# Reading a Nanobody Interface Through Its Mutants

## The target and its site

The target is acyl-ACP--UDP-N-acetylglucosamine O-acyltransferase from Lachnospiraceae, and the chain used here may be one domain of it. Enzymes of this name are best known for the first step in building lipid A.

Target sequence: MKEYEVIQEITNACGGSNVPQTTITEMELEDIEAYVKSKHPKDFDRAVREEMEDGGVKYTLALGAVTYKYVFNEI

The binder is a nanobody, a single antibody domain that reaches its target mainly through three loops, CDR1 to CDR3.

Starting binder sequence: QVQLVQSGGGLVQAGGSLRLSCAASVRPGVTPPMGWYRQAPGKQRELVADISDRGSPIYADSGKGRFTISRDNAKNTVYLQMNRLKPEDTAVYYCHAAPPTFDDPDAWGQGTQVTVSS

Both chains are numbered sequentially as shown, not by an antibody scheme.

The target site is mostly strand, edged by loops and a short stretch of helix. Its strands offer mixed chemistry: nonpolar Val48 and Val71, acidic Glu50, basic Lys58 and Lys69. The loops contribute small residues, among them Ala13, Cys14, Gly64 and Ala65, while Arg46 adds positive charge from a helix.

In the starting model, the binder's Phe102 sits among Lys58, Lys69 and Val71, and its backbone hydrogen-bonds to Glu50 and Lys69. Binder Asp50 pairs with Arg46, Asp103 pairs with Lys58, and framework Tyr37 covers the small loop residues.

Structures and binding outcomes alike come from computer prediction; no laboratory has measured them. Each mutant below is built on the running best and compared with it.

## CDR3 beside Val48, Glu50 and the lysines

The first mutant changes one CDR3 residue. Taken on its own, Thr101Tyr appears to favor binding, by a plain predicted margin. Thr101 only grazes the target's Glu50 and Thr60, whereas Tyr101 lies against Val48 and Glu50. Elsewhere, the binder's Tyr37 gives up Gly64 and its Arg45 gives up Cys14. The larger aromatic side chain probably covers more of the strand. Tyr101 enters the running best.

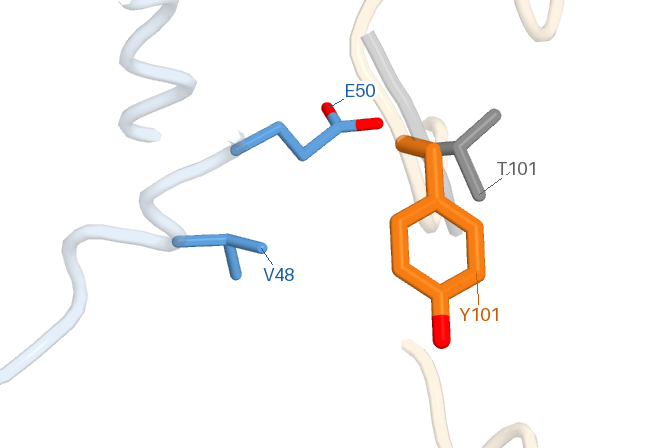
Thr101Tyr beside target residues Val48 and Glu50, with the old side chain in gray, the new one in orange and the target's residues in blue. The close-ups each come from a single predicted structure, whose polar contacts are dashed; the text counts only contacts that most of the models share.

The next mutant pairs Tyr101His with Phe102His. Together the edits weaken predicted binding severely. Before them, Tyr101 rests on Val48 and Glu50, while Phe102 sits among Lys58, Lys69 and Val71. Afterwards the model cannot settle on a placement, so no new contacts can be read. Histidine is smaller than either original residue and more polar than phenylalanine, which may be the trouble, but the two edits cannot be separated. The running best is unchanged.

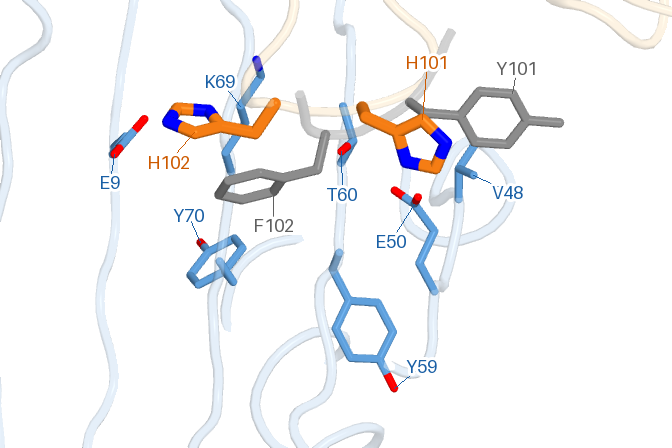
Tyr101His and Phe102His, laid onto the earlier design's pose, near target residues Val48, Glu50, Thr60 and Lys69.

Another mutant combines Ser52Asp in CDR2 with Tyr101Phe and Phe102Pro in CDR3. Bearing these substitutions, the binder is predicted to bind the target far less strongly. Ser52 had rested on the target's Arg46, and the two CDR3 residues had held their places along the strands. The new complex has no dependable placement. Proline lacks phenylalanine's aromatic bulk, a possible cause, though the trio hides each edit's share. All three are dropped.

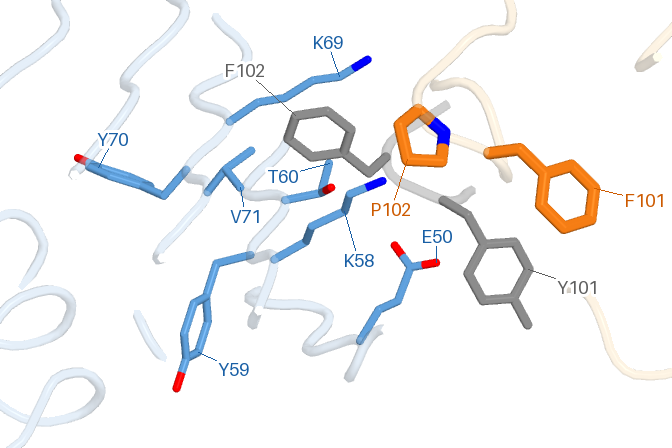
Tyr101Phe and Phe102Pro, laid onto the earlier design's pose, near target residues Glu50, Lys58, Lys69 and Val71.

Phe102Pro returns in a mutant that also carries Asp50Asn and Ile58Met, both in CDR2. The modeled complex suggests that this set, versus the running best, greatly loosens binding to the target. Asp50 had formed a salt bridge with Arg46 and touched Gly64; Ile58 had only brushed Arg46. Again the predicted placement is unreliable. The missing aromatic bulk at 102 could explain both proline mutants, but neither isolates it. The running best stands.

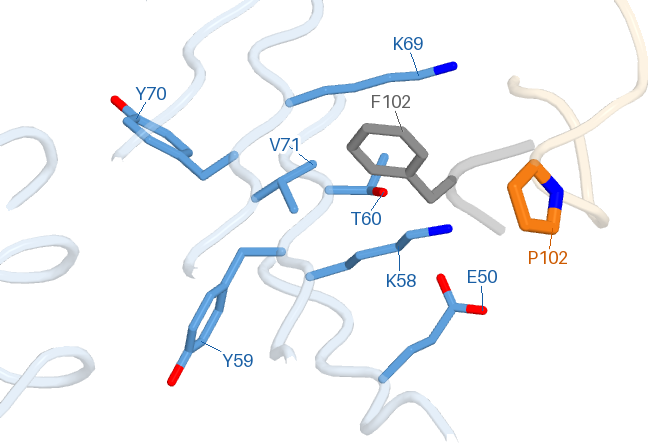
Phe102Pro, laid onto the earlier design's pose, near target residues Glu50, Lys58, Lys69 and Val71.

Now position 102 is tested alone, with Phe102Glu. Verdict: a large predicted loss. The edit replaces a side chain that packs on Lys58, Lys69 and Val71, and the model no longer finds a trustworthy pose. A negative charge might seem welcome beside two lysines, yet it does not make up for the phenylalanine. The likely reason is that this spot depends on a large, nonpolar ring. Phe102 stays.

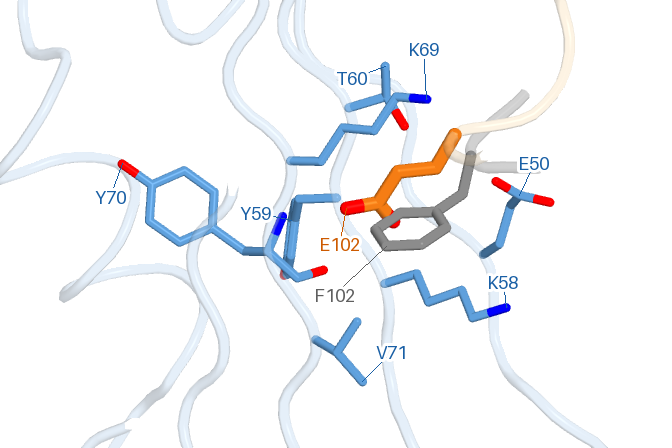
Phe102Glu, laid onto the earlier design's pose, near target residues Glu50, Lys58, Lys69 and Val71.

## The CDR2 contact with Arg46

Asp50Gly removes the acidic side chain facing the target's Arg46. With this edit, the overall complex seems about as tightly bound, according to the prediction. The salt bridge with Arg46 and the packing on Gly64 both disappear, and Gly50 merely grazes Cys14. The binder also adopts a different pose, which may compensate, but the contacts do not show how. The edit is not carried forward, so Asp50 remains.

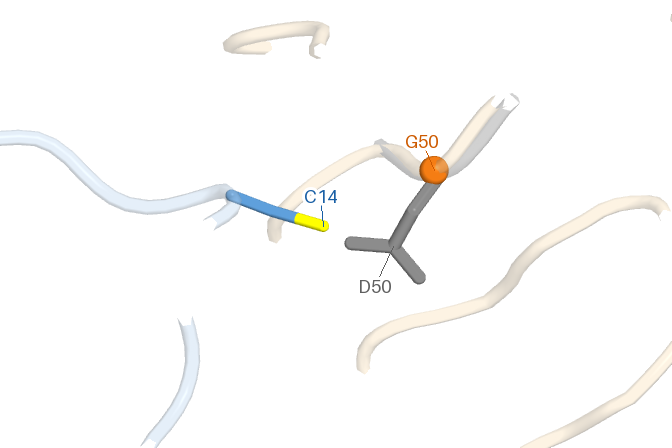
Asp50Gly near target residue Cys14, with the old binder laid onto the new pose.

## CDR3 from residue 98 to residue 101

The next mutant changes three neighbors: Ala98Gly, Pro100Val and Tyr101Leu. Taken together, they appear to favor binding, a plain predicted gain. Ala98 had brushed the target's Ala62, but Gly98 has no steady contact. Val100 grazes Val48, as Pro100 did, and now Thr60 too. Leu101 keeps Glu50 but gives up Val48, while the unedited Pro99 moves onto Ala62. Glycine's small size may make room for Pro99, though nothing here shows which edit earns the gain. All three join the running best.

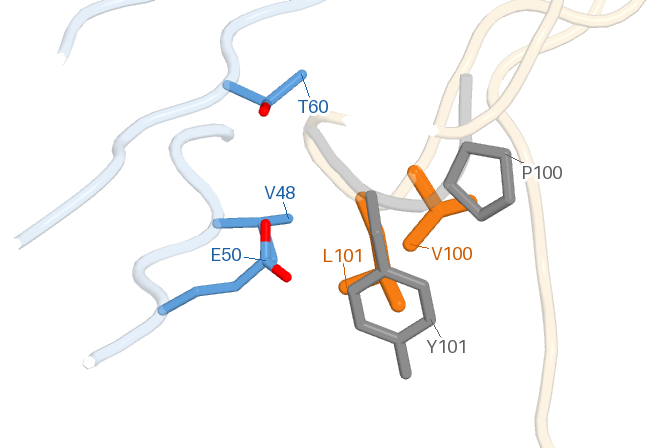
Pro100Val and Tyr101Leu near target residues Val48, Glu50 and Thr60.

A further mutant joins Arg54Ser in CDR2 to Leu101Ser and Pro105Lys in CDR3. This combination weakens predicted binding severely. Previously, the Arg54 side chain hydrogen-bonds to the backbone of the target's Asp45, Leu101 packs on Glu50, and Pro105 touches nothing steadily. The mutant yields no reliable pose. Serine is shorter than both arginine and leucine, so lost reach is a fair guess, but the blame cannot be divided. The running best is kept.

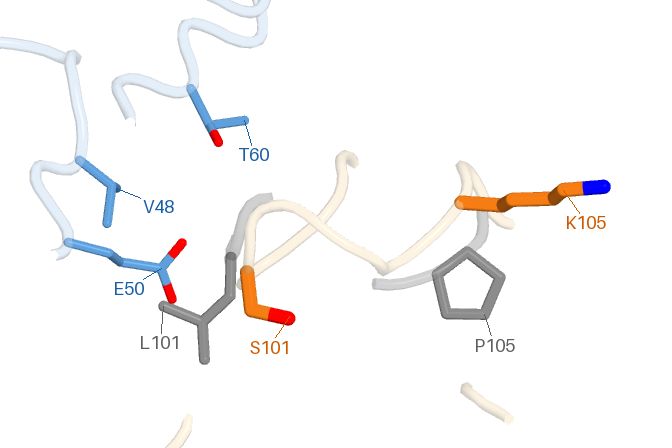
Leu101Ser and Pro105Lys near target residues Val48, Glu50 and Thr60.

Leu101Thr probes position 101 by itself. Bearing this substitution, the binder is predicted to bind the target less strongly, a plain loss. Both leucine and threonine pack on the target's Glu50, so the listed contact does not explain the difference. Threonine is smaller and more polar, which may make that contact less favorable. Leu101 is retained.

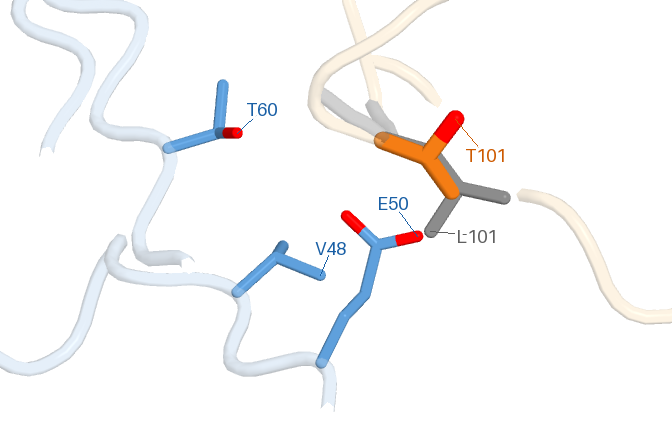
Leu101Thr near target residues Val48, Glu50 and Thr60.

Leu101Gly goes further and removes the side chain altogether. The modeled complex suggests that this edit, versus the running best, greatly loosens binding to the target. Gly101 only skims Glu50 and Thr60. Tyr37 gains packing on Gly64, and both Arg45 and Trp108 gain packing on Cys14, yet these framework contacts do not offset the predicted loss. With no side chain, glycine probably leaves the strand poorly covered. Leu101 stays in place.

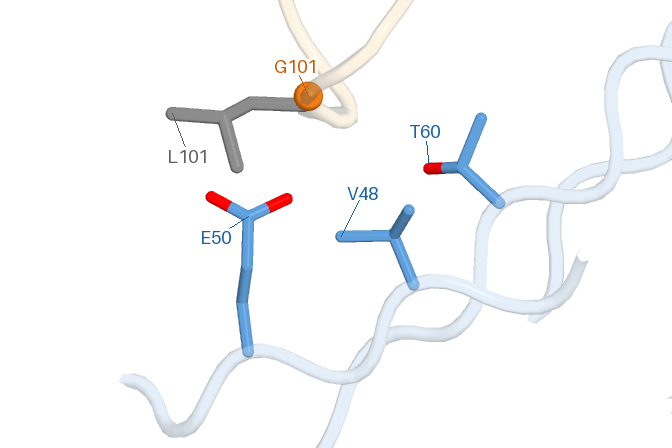
Leu101Gly near target residues Val48, Glu50 and Thr60.

## CDR1 and CDR2 at the edge

Pro33Asp in CDR1 is tested together with Arg54Ser in CDR2. Verdict: a large predicted loss. Pro33 had only grazed the target's Ala62, while the Arg54 side chain had held the backbone of Asp45. No confident arrangement replaces them. Aspartate would bring a charge close to nonpolar Ala62, a plausible penalty, but losing arginine could matter as much. Neither edit is adopted.

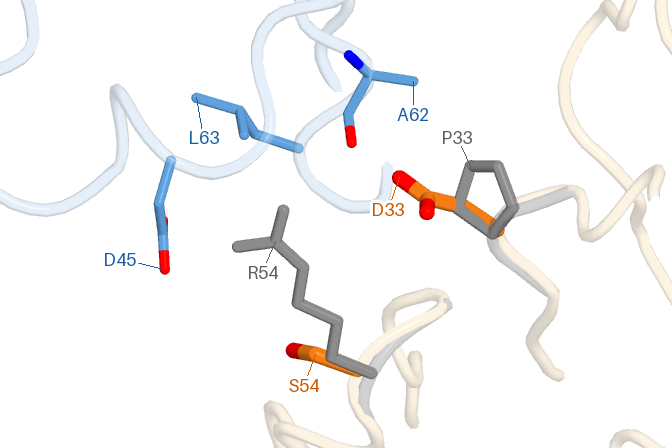
Pro33Asp and Arg54Ser, laid onto the earlier design's pose, near target residues Asp45, Ala62 and Leu63.

## Residues 101 and 102 revisited

In the running best, the backbone of Phe102 now hydrogen-bonds to the target's Thr60 as well as to Glu50 and Lys69. With Phe102Val, the overall complex seems far more loosely bound in the prediction, and its pose is unreliable. Valine is nonpolar like phenylalanine but smaller and without a ring, so nonpolar character alone is probably not enough here. Phe102 remains.

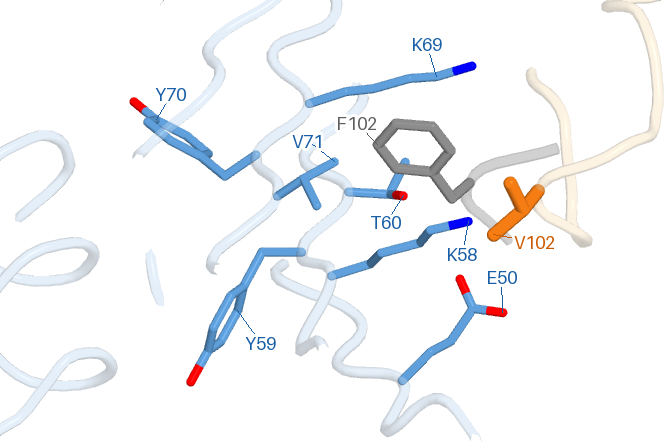
Phe102Val, laid onto the earlier design's pose, near target residues Glu50, Lys58, Lys69 and Val71.

Leu101Tyr restores tyrosine, this time beside Gly98 and Val100. Taken on its own, the edit appears to favor binding, with a plain predicted gain. Leu101 packs on Glu50 alone, while Tyr101 reaches both Val48 and Glu50. As with the original threonine, the larger aromatic side chain likely gives better coverage. Tyr101 becomes part of the running best, alongside Gly98 and Val100.

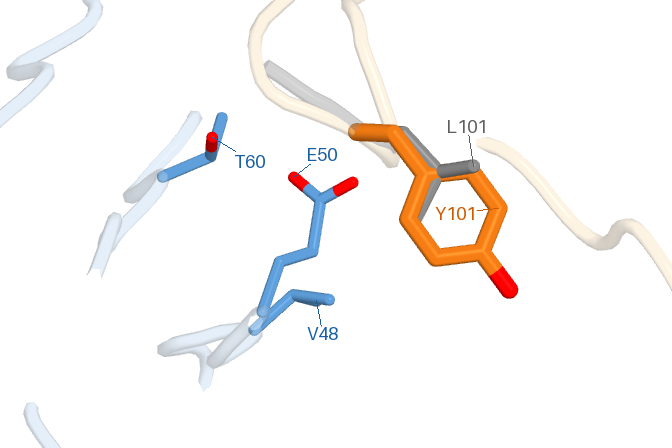
Leu101Tyr near target residues Val48, Glu50 and Thr60.

The next mutant makes two adjacent edits, Tyr101Lys and Phe102Ile. As a pair, they weaken predicted binding severely. Tyr101 had covered Val48 and Glu50, and Phe102 had filled its place by Lys58, Lys69 and Val71. The model loses a dependable pose. Both edits remove an aromatic ring, which may be the shared fault, though their effects are not separated. The running best does not change.

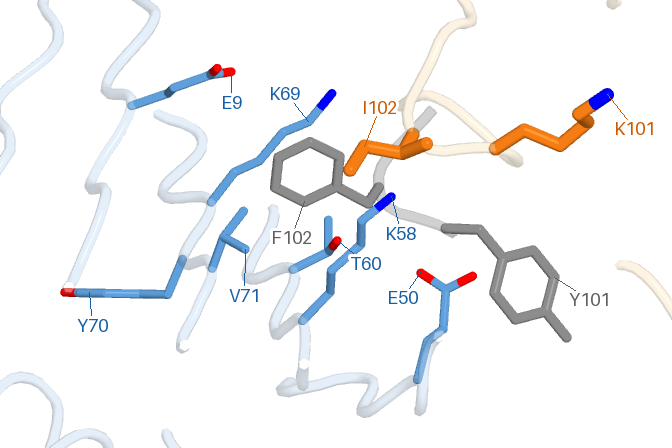
Tyr101Lys and Phe102Ile, laid onto the earlier design's pose, near target residues Glu50, Lys58, Lys69 and Val71.

Asp50Ile, Arg54Lys and Phe102His come together in another mutant. Bearing them, the binder is predicted to bind the target far less strongly. The edits touch the salt bridge with Arg46, the side-chain hydrogen bond to the backbone of Asp45, and the phenylalanine packing, and no confident pose survives to show what remains. Histidine's smaller, more polar ring is a likely contributor, but not an isolated one. All three edits are set aside.

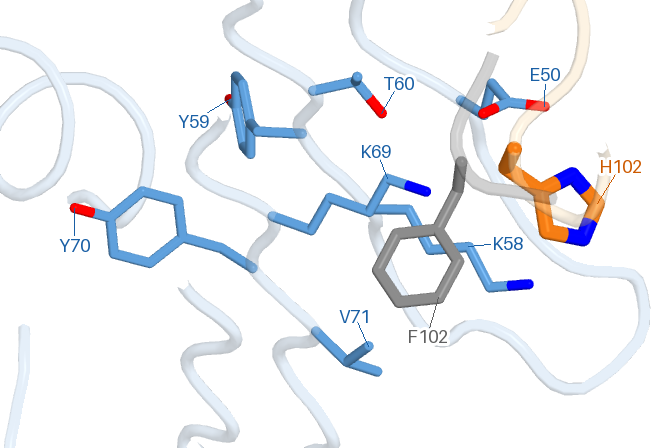
Phe102His, laid onto the earlier design's pose, near target residues Glu50, Lys58, Lys69 and Val71.

## The end of CDR3 by the small loop residues

Pro105Lys and Asp106Leu alter the end of CDR3. The modeled complex suggests that the pair, versus the running best, tightens binding to the target by a plain margin. Lys105, like Pro105, has no steady contact. Asp106 had grazed Ala13, whereas Leu106 packs on Ala13 and Ala65. Tyr37 and His96 gain packing on Gly64, and the Asp50 side chain gains a hydrogen bond to that residue's backbone. In return, Tyr37 loses its packing on Ala13 and its hydrogen bond to Gly64, and Asp103 loses its salt bridge with Lys58. Nonpolar leucine plausibly suits the alanines better than charged aspartate does. Both edits are carried forward.

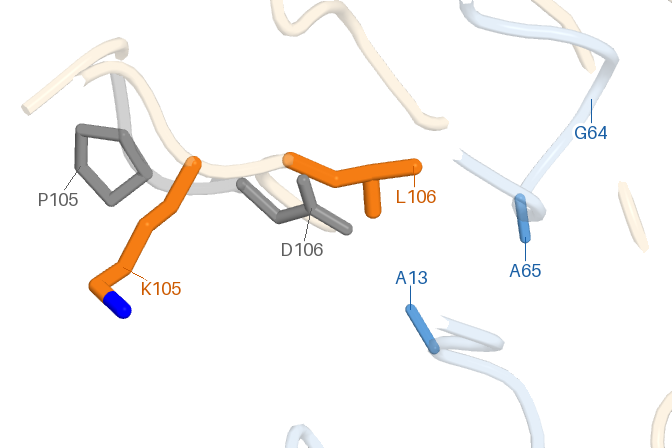
Pro105Lys and Asp106Leu near target residues Ala13, Gly64 and Ala65.

## The complete interface

This last mutant is the overall best, and its predicted binding is far better than that of the start. It carries Ala98Gly, Pro100Val, Thr101Tyr, Pro105Lys and Asp106Leu.

Final binder sequence: QVQLVQSGGGLVQAGGSLRLSCAASVRPGVTPPMGWYRQAPGKQRELVADISDRGSPIYADSGKGRFTISRDNAKNTVYLQMNRLKPEDTAVYYCHAGPVYFDDKLAWGQGTQVTVSS

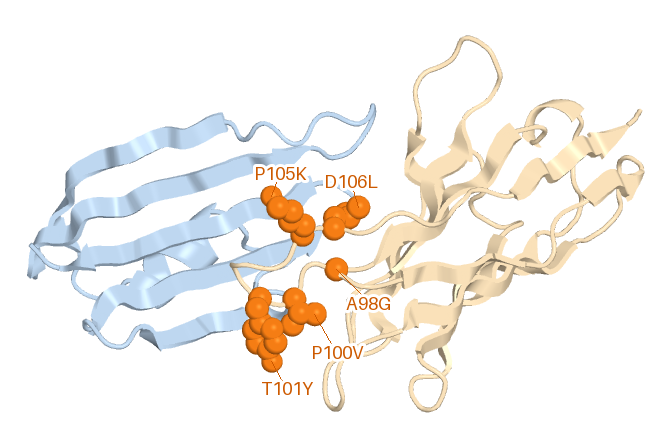
The whole final complex, with the target in pale blue, the binder in pale orange and the side chains that differ from the start as orange spheres.

## What this target wants from a binder

The predictions favor a CDR3 centered on Phe102. Every replacement tried there accompanies a large predicted loss, and glutamate and valine show it alone. The spot by Lys58, Lys69 and Val71 appears to want a large, nonpolar aromatic side chain; avoid charged, polar or merely smaller ones.

Beside it, position 101 favors tyrosine, which covers Val48 and Glu50. It is predicted to beat threonine at the start and leucine later, while threonine and glycine each fall behind leucine. Small side chains are best avoided here.

Near Ala13 and Ala65, a nonpolar residue such as Leu106 looks suitable, though it was tested only with Pro105Lys. Gly98 and Val100 also belong to a favored combination, without separate proof for either.

In CDR2, Asp50 pairs sensibly with Arg46, but glycine there is predicted to do about as well, so the salt bridge seems helpful rather than essential. Arg54 reaches the backbone of Asp45 and is prudent to keep, although its replacements were never tested alone.